Engineer: The CZB domain-containing protein from Burkholderiales has a helical surface that mixes greasy side chains with polar ones. How can a minibinder cover the former without stranding the latter?

The target is: MAAHENWKIRLSTFLAGKSSEYLRPEIICFDNRCDLGKWLHGSAQEQLGKYSSFQQLVAEHKSFHYHASNVVSLTQSGKKEEAQKLLLNGFQQSSERVIKLLNELS

The starting binder is: PPPRRELILELALDDLDEQIAIYFLIYNIYERILEEFGDELSEEERRAYRRFLRLIRRFRRFVKRFRRRLRRRRRRRR

Co-folded model of the target and the binder:
Amino acid sequence: MAAHENWKIRLSTFLAGKSSEYLRPEIICFDNRCDLGKWLHGSAQEQLGKYSSFQQLVAEHKSFHYHASNVVSLTQSGKKEEAQKLLLNGFQQSSERVIKLLNELS
Amino acid sequence: PPPRRELILELALDDLDEQIAIYFLIYNIYERILEEFGDELSEEERRAYRRFLRLIRRFRRFVKRFRRRLRRRRRRRR
């Protein structure tokens, strides 16, 4: 009993300390802070903003940042089952949407 | 200027590359969990982590193959 619970304490300490060194959810959630997001909201929006496929890409990119930020936050809070479920579902949905868009554009 | 279609396509490929990079950062967290706490995890939890790792590796391979196919097609048309 105590030995089994000890690993949970060690995992919580790892998530609180080590995972913040790799991932920062407060930065990840903003789609306009990455290099691609700056492009999408800047000159790409000016040239391409009226096209449906571009609007879909921007929506998907924003949705991805939101999902990724939530996965990291849930992981750091020790909510591993919720994080895994969200990651798996979000990963599948996001990749399917982008692959569909790539096929329509190619 | 390049066709609208090609420009959006390149942006979509860049989006996939960004997704892969961020998912690999998350993957590193889960890989460390398996390395340091694997004996403490249930078999169900270990299977879930391994399934996620396999999905990311498959997706990355798919994107690389798709980019290669697309570049070959564009060169043949030129």

Analyst: We can compare variants, each built on the working design, the best so far. All structures and effects on binding here are computed, with nothing measured.

Engineer: What about R5Y, F59Y and F66N? The binder's Arg5 hydrogen-bonds to the target backbone at Glu104 and Leu105, Phe59 contacts target Phe91, Ser95 and Ile99, and Phe66 meets target Leu102.

Analyst: Predicted binding is greatly reduced, and no reliable complex emerges. Losing arginine's hydrogen bonds or a nonpolar contact could contribute, but the substitutions cannot be separated.

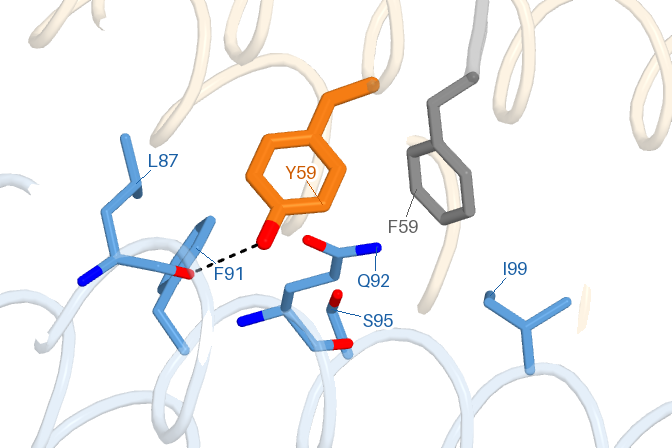
F59Y near target Phe91, Ser95 and Ile99, with the old side chain gray, the new one orange and target residues blue. Throughout, dashed lines are the polar contacts of just the one model drawn; the text counts only contacts that most of the models share.

Engineer: And I8M, L13F and F37W? Binder Ile8 sits among target Leu48, Ser53, Phe54 and Leu105. Binder Leu13 touches target Leu102, while Phe37 lies against target Trp7, Arg10, Leu11 and Phe14.

Analyst: This variant is predicted to bind worse, and its placement is uncertain. All remain hydrophobic, so shape may be the problem.

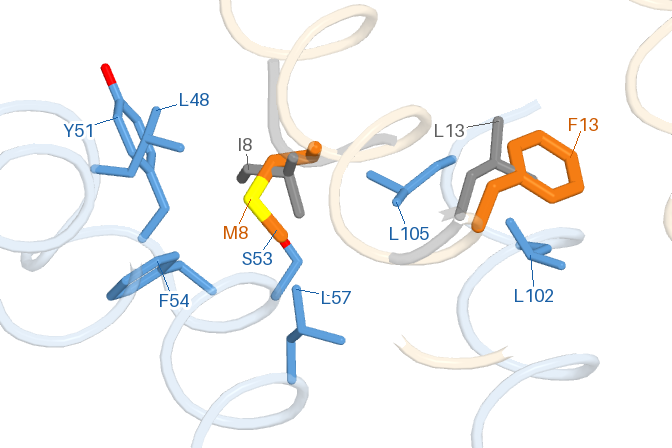
I8M and L13F with target Leu48, Phe54, Leu102 and Leu105.

Engineer: How do L9V and L55M fare? Binder Leu9 rests on target Leu102 and Leu105, and binder Leu55 on target Phe91.

Analyst: Predicted binding is essentially unchanged. Both replacements keep those partners, suggesting some latitude among nonpolar side chains. The starting binder remains the working design.

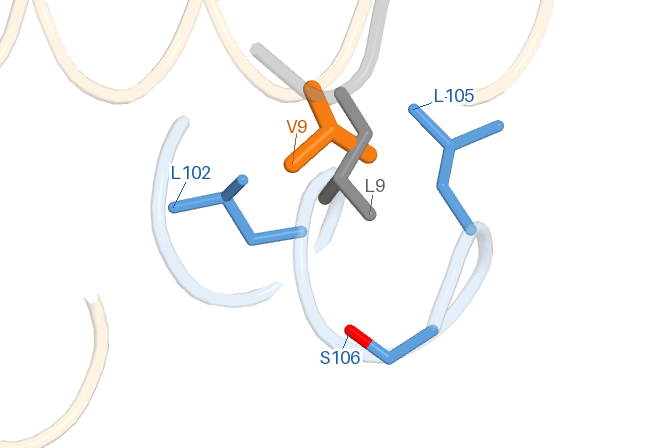
L9V beside target Leu102, Leu105 and Ser106.

Engineer: Consider L11N, E18D and L41Y. The binder's Leu11 contacts target Trp39, Leu40 and Phe54, its Glu18 hydrogen-bonds to target His61 and His65, and its loop residue Leu41 touches target Trp7.

Analyst: Predicted binding is reduced, with no dependable arrangement to inspect. An amide may suit that greasy patch poorly, and aspartate has less reach than glutamate.

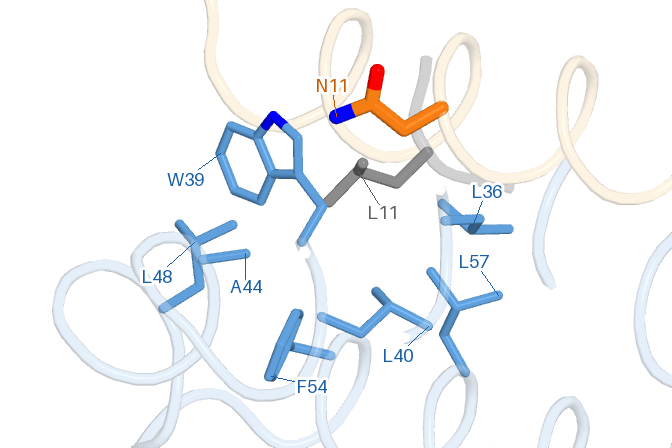
L11N overlaid on the earlier pose, near target Trp39, Leu40 and Phe54.

Engineer: What happens with D15S and Y23F? Binder Asp15 lies against target Leu36, Leu57 and His61, close to the like-charged Glu60. Binder Tyr23 contacts target Phe64, Leu87 and Phe91.

Analyst: The pair is predicted to bind worse. Phe23 keeps the ring's partners, but Ser15 only grazes its neighbours, and binder Gln19 loses a hydrogen bond to target Glu60. Lost contact may outweigh any relief from repulsion.

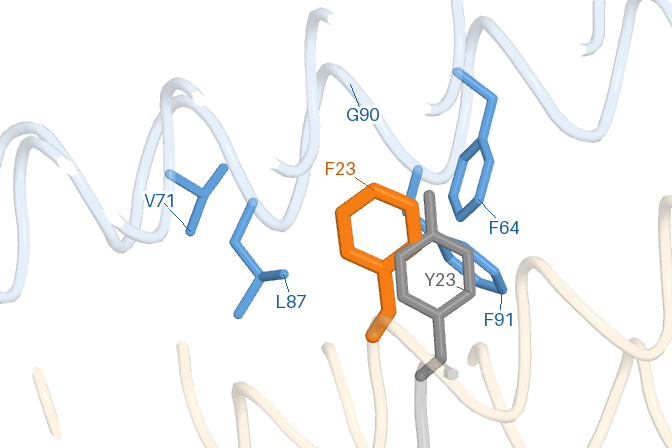
Y23F among target Phe64, Leu87 and Phe91.

Engineer: Suppose we take L11V and E18T, changing the binder's leucine by target Trp39 and Phe54 and its glutamate at the target histidines.

Analyst: Predicted binding is sharply reduced, and the binder finds no convincing position. Both replacements are shorter and branch near the backbone, which could cost reach and helix stability.

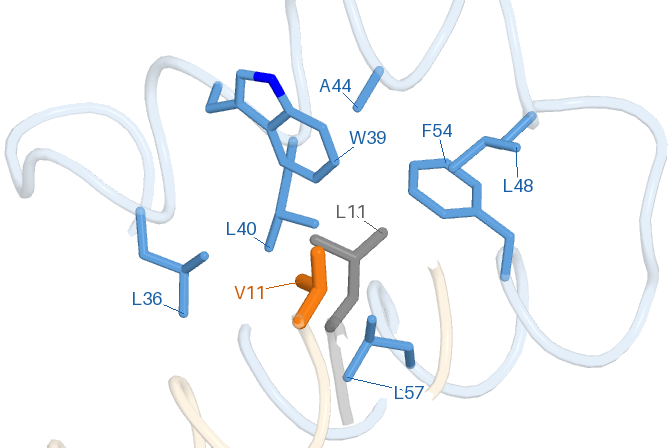
L11V near target Trp39, Leu40 and Phe54.

Engineer: What of L9H and Q19E? Binder Leu9 covers target Leu102 and Leu105, while Gln19 touches target Phe64 and hydrogen-bonds to Glu60 and Ser94.

Analyst: The model predicts much worse binding and gives no trustworthy complex. Glutamate could repel target Glu60, and histidine is a more polar partner for leucines.

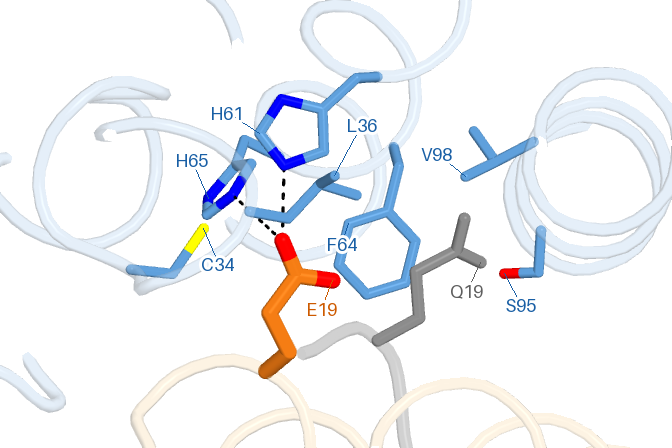
Q19E with target His61, Phe64, Ser95 and Val98.

Engineer: How about L13W, E40V and F66D? Binder Leu13 and Phe66 both touch target Leu102, and Glu40, in the binder's loop, meets target Trp7.

Analyst: Predicted binding is heavily reduced. With the placement unresolved, I can only suspect tryptophan's bulk or the new charge beside Leu102.

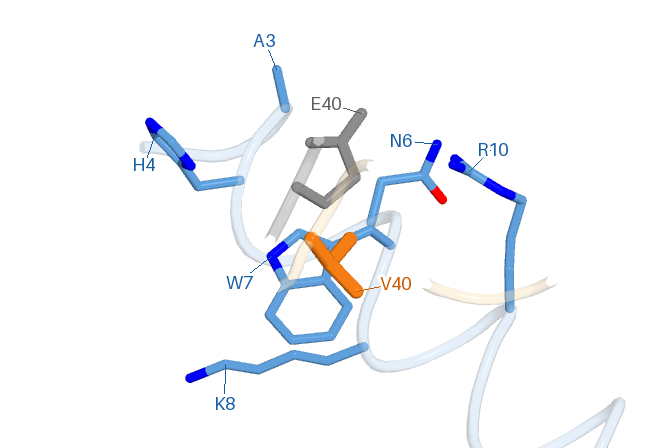
E40V superimposed on the earlier pose, near target Trp7 and Arg10.

Engineer: Take R5L, L13V and F37W. Binder Arg5 bonds to the target backbone around Leu105, Leu13 meets target Leu102, and Phe37 covers the target's Trp7 region.

Analyst: It is predicted to bind worse. Leu5 still touches target Leu105 but lacks the hydrogen bonds, and neither Val13 nor Trp37 holds a lasting contact. Those losses probably outweigh a new hydrogen bond from binder Asp15 to target His61, which also loses its bond to binder Glu18.

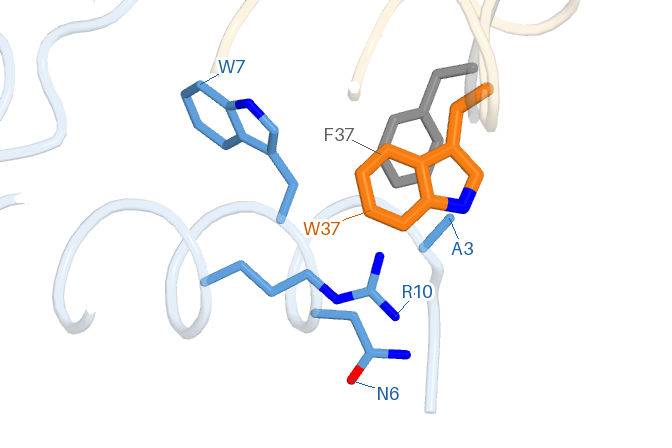
F37W near target Trp7 and Arg10, with the old binder laid onto the new pose.

Engineer: What do I56Y and F66L do? The binder's Ile56 contacts target Phe91, and its Phe66 contacts target Leu102.

Analyst: They leave predicted binding about the same, so neither is kept. Tyr56 has no persistent partner and Leu66 just brushes target Leu102, suggesting the original contacts contribute little in this design.

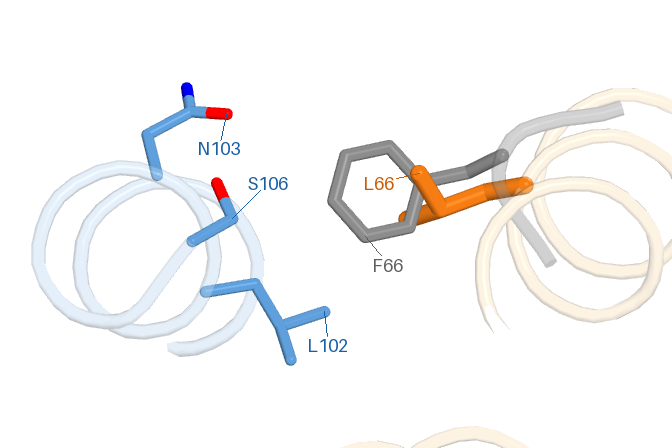
F66L beside target Leu102, Asn103 and Ser106.

Engineer: And F59N with L70F? Binder Phe59 spans target Phe91, Ser95 and Ile99, whereas binder Leu70 has no regular target contact.

Analyst: Predicted binding is greatly improved, and this becomes the working design. Asn59 hydrogen-bonds to target Ser95, plausibly giving a polar partner to a hydroxyl that faced a ring. Phe70 stays off the target but could affect the binder's fold, so neither substitution earns sole credit.

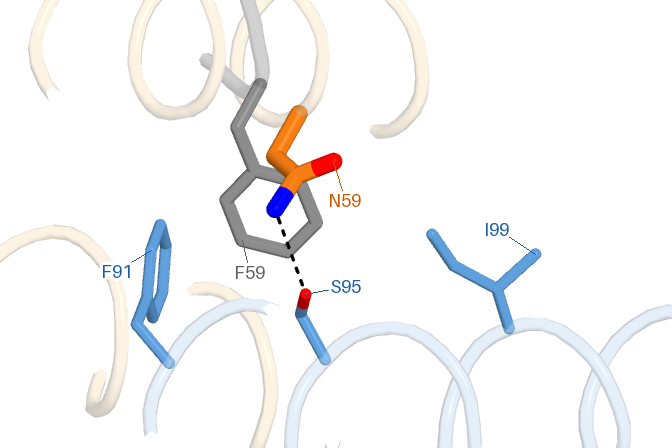
F59N with target Phe91, Ser95 and Ile99.

Engineer: How do Q19M, A21D and I33Q compare? Binder Gln19 now hydrogen-bonds to target Glu60 and the Ser95 backbone while touching Phe64, Phe91 and Ser94. Binder Ala21 has no steady partner, and Ile33 skims target Leu11 and Thr75.

Analyst: This variant is predicted to bind better, and all its substitutions join the working design. Met19 nestles against target Phe64, Phe91, Ser94 and Ser95, where a flexible nonpolar chain may suit the rings enough to offset the lost hydrogen bonds. Asp21 and Gln33 make little or no contact, though indirect effects are possible.

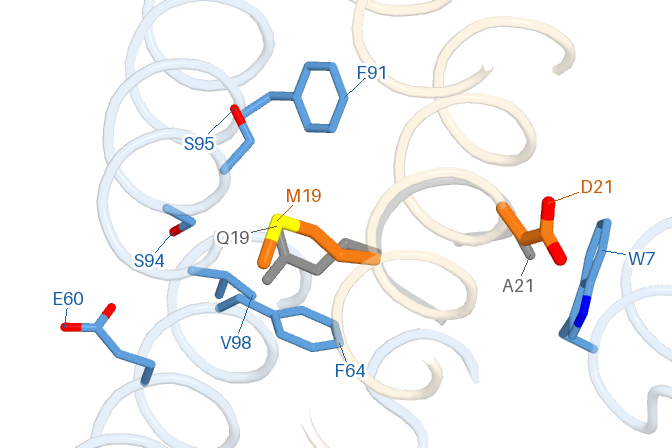
Q19M and A21D with target Trp7, Phe64, Phe91, Ser94 and Ser95.

Engineer: What about D15N and I29V? Binder Asp15 now touches target Leu57, His61 and Phe64, and binder Ile29 contacts target Phe14 and Leu23.

Analyst: Predicted binding is much reduced. Asn15 loses target Phe64, and Val29 trades its partners for target Leu15. Removing the charge near His61 or thinning the nonpolar packing might be responsible.

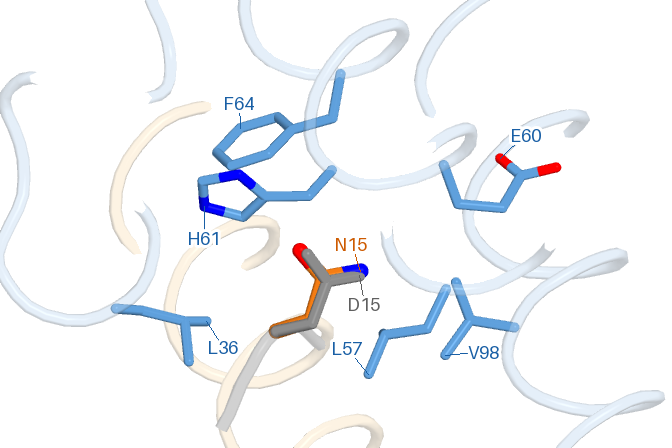
D15N among target Leu57, Glu60, His61 and Phe64.

Engineer: Consider E18D with F66L. Binder Glu18 bonds to target His61 and His65 and touches Phe64, while binder Phe66 meets target Leu102 and Ser106.

Analyst: The variant is predicted to bind far worse. The binder shifts, with Asp18 bonding to target His4 and His65, Leu66 touching target Leu102 and Asn103, and Arg5 leaving target Leu105. Since F66L appeared in a neutral variant, I suspect the shorter acid, although that comparison involves an earlier design.

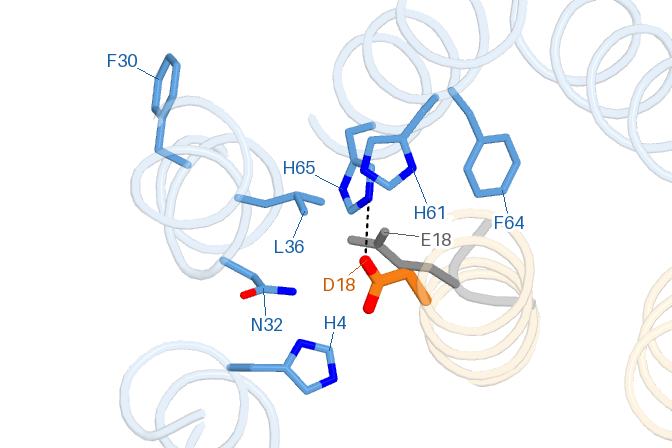
E18D near target His4, His61, Phe64 and His65.

Engineer: What comes of L9K and D21N? The binder's Leu9 lies on target Leu102 and Leu105, and its Asp21 has no consistent contact.

Analyst: Predicted binding is strongly reduced, leaving no credible complex. A charge against those leucines is a plausible cause, consistent with the histidine and valine variants, though D21N may contribute.

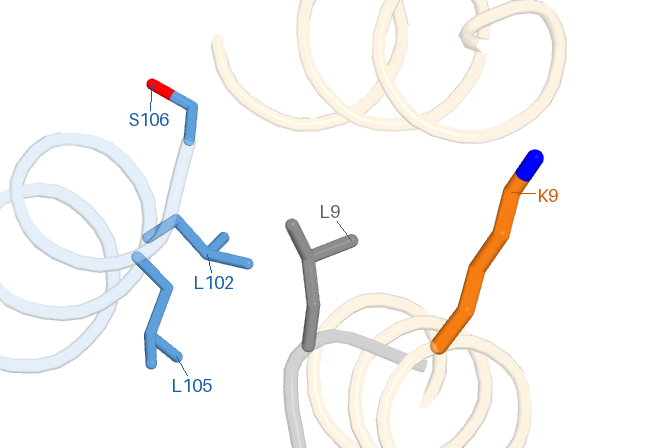
L9K laid onto the earlier pose, beside target Leu102 and Leu105.

Engineer: And D14F, D15L and F62I? Binder Asp14 touches target Leu36, Asp15 meets target Leu57, His61 and Phe64, and Phe62 contacts target Ile99 and Leu102.

Analyst: Much worse binding is predicted. Phe14 reaches target His4, Asp35, Leu36 and Trp39, and Leu15 picks up target Leu36 and Val98. However, the binder moves, Ile62 loses contact, and Arg5 leaves target Leu105. The added greasy contacts apparently fail to compensate.

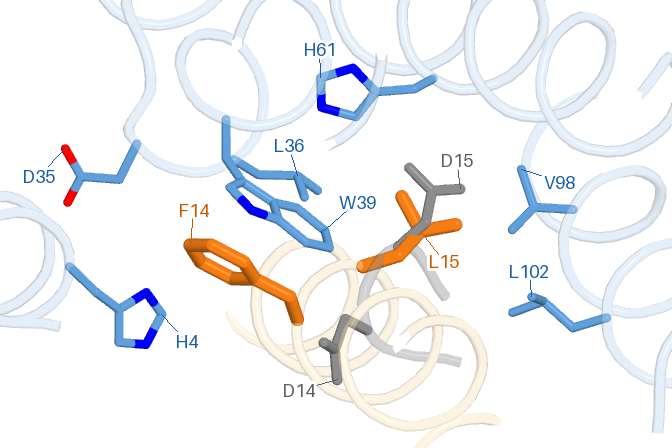
D15L and D14F with target Leu36, Trp39, His61 and Val98.

Engineer: Which design comes out best, and what does this target want?

Analyst: The best carries Q19M, A21D, I33Q, F59N and L70F, and is predicted to bind far better than the start.

Its sequence is: PPPRRELILELALDDLDEMIDIYFLIYNIYERQLEEFGDELSEEERRAYRRFLRLIRRNRRFVKRFRRRFRRRRRRRR

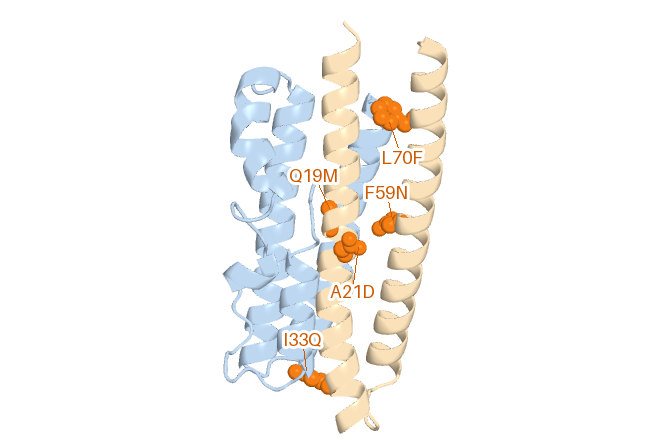
The whole final complex, with the target pale blue, the binder pale orange and side chains that differ from the start as orange spheres.

Analyst: The predictions favor nonpolar binder residues at 8, 9, 11 and 13, against target Trp39, Leu48, Phe54, Leu102 and Leu105. They favor Met19 between target Phe64 and Phe91, with binder Tyr23 also on Phe91. Among polar residues, they favor binder Arg5 at the target's Leu105 backbone, Asp15 by target His61, Glu18 reaching target His61 and His65, and Asn59 at target Ser95.

Binder positions 55 and 56 look more tolerant. The variants argue against polar groups at 9, shorter side chains at 11 or 18, an acid at 19, and replacing Asp15. Because substitutions always come in combination, each preference remains an inference.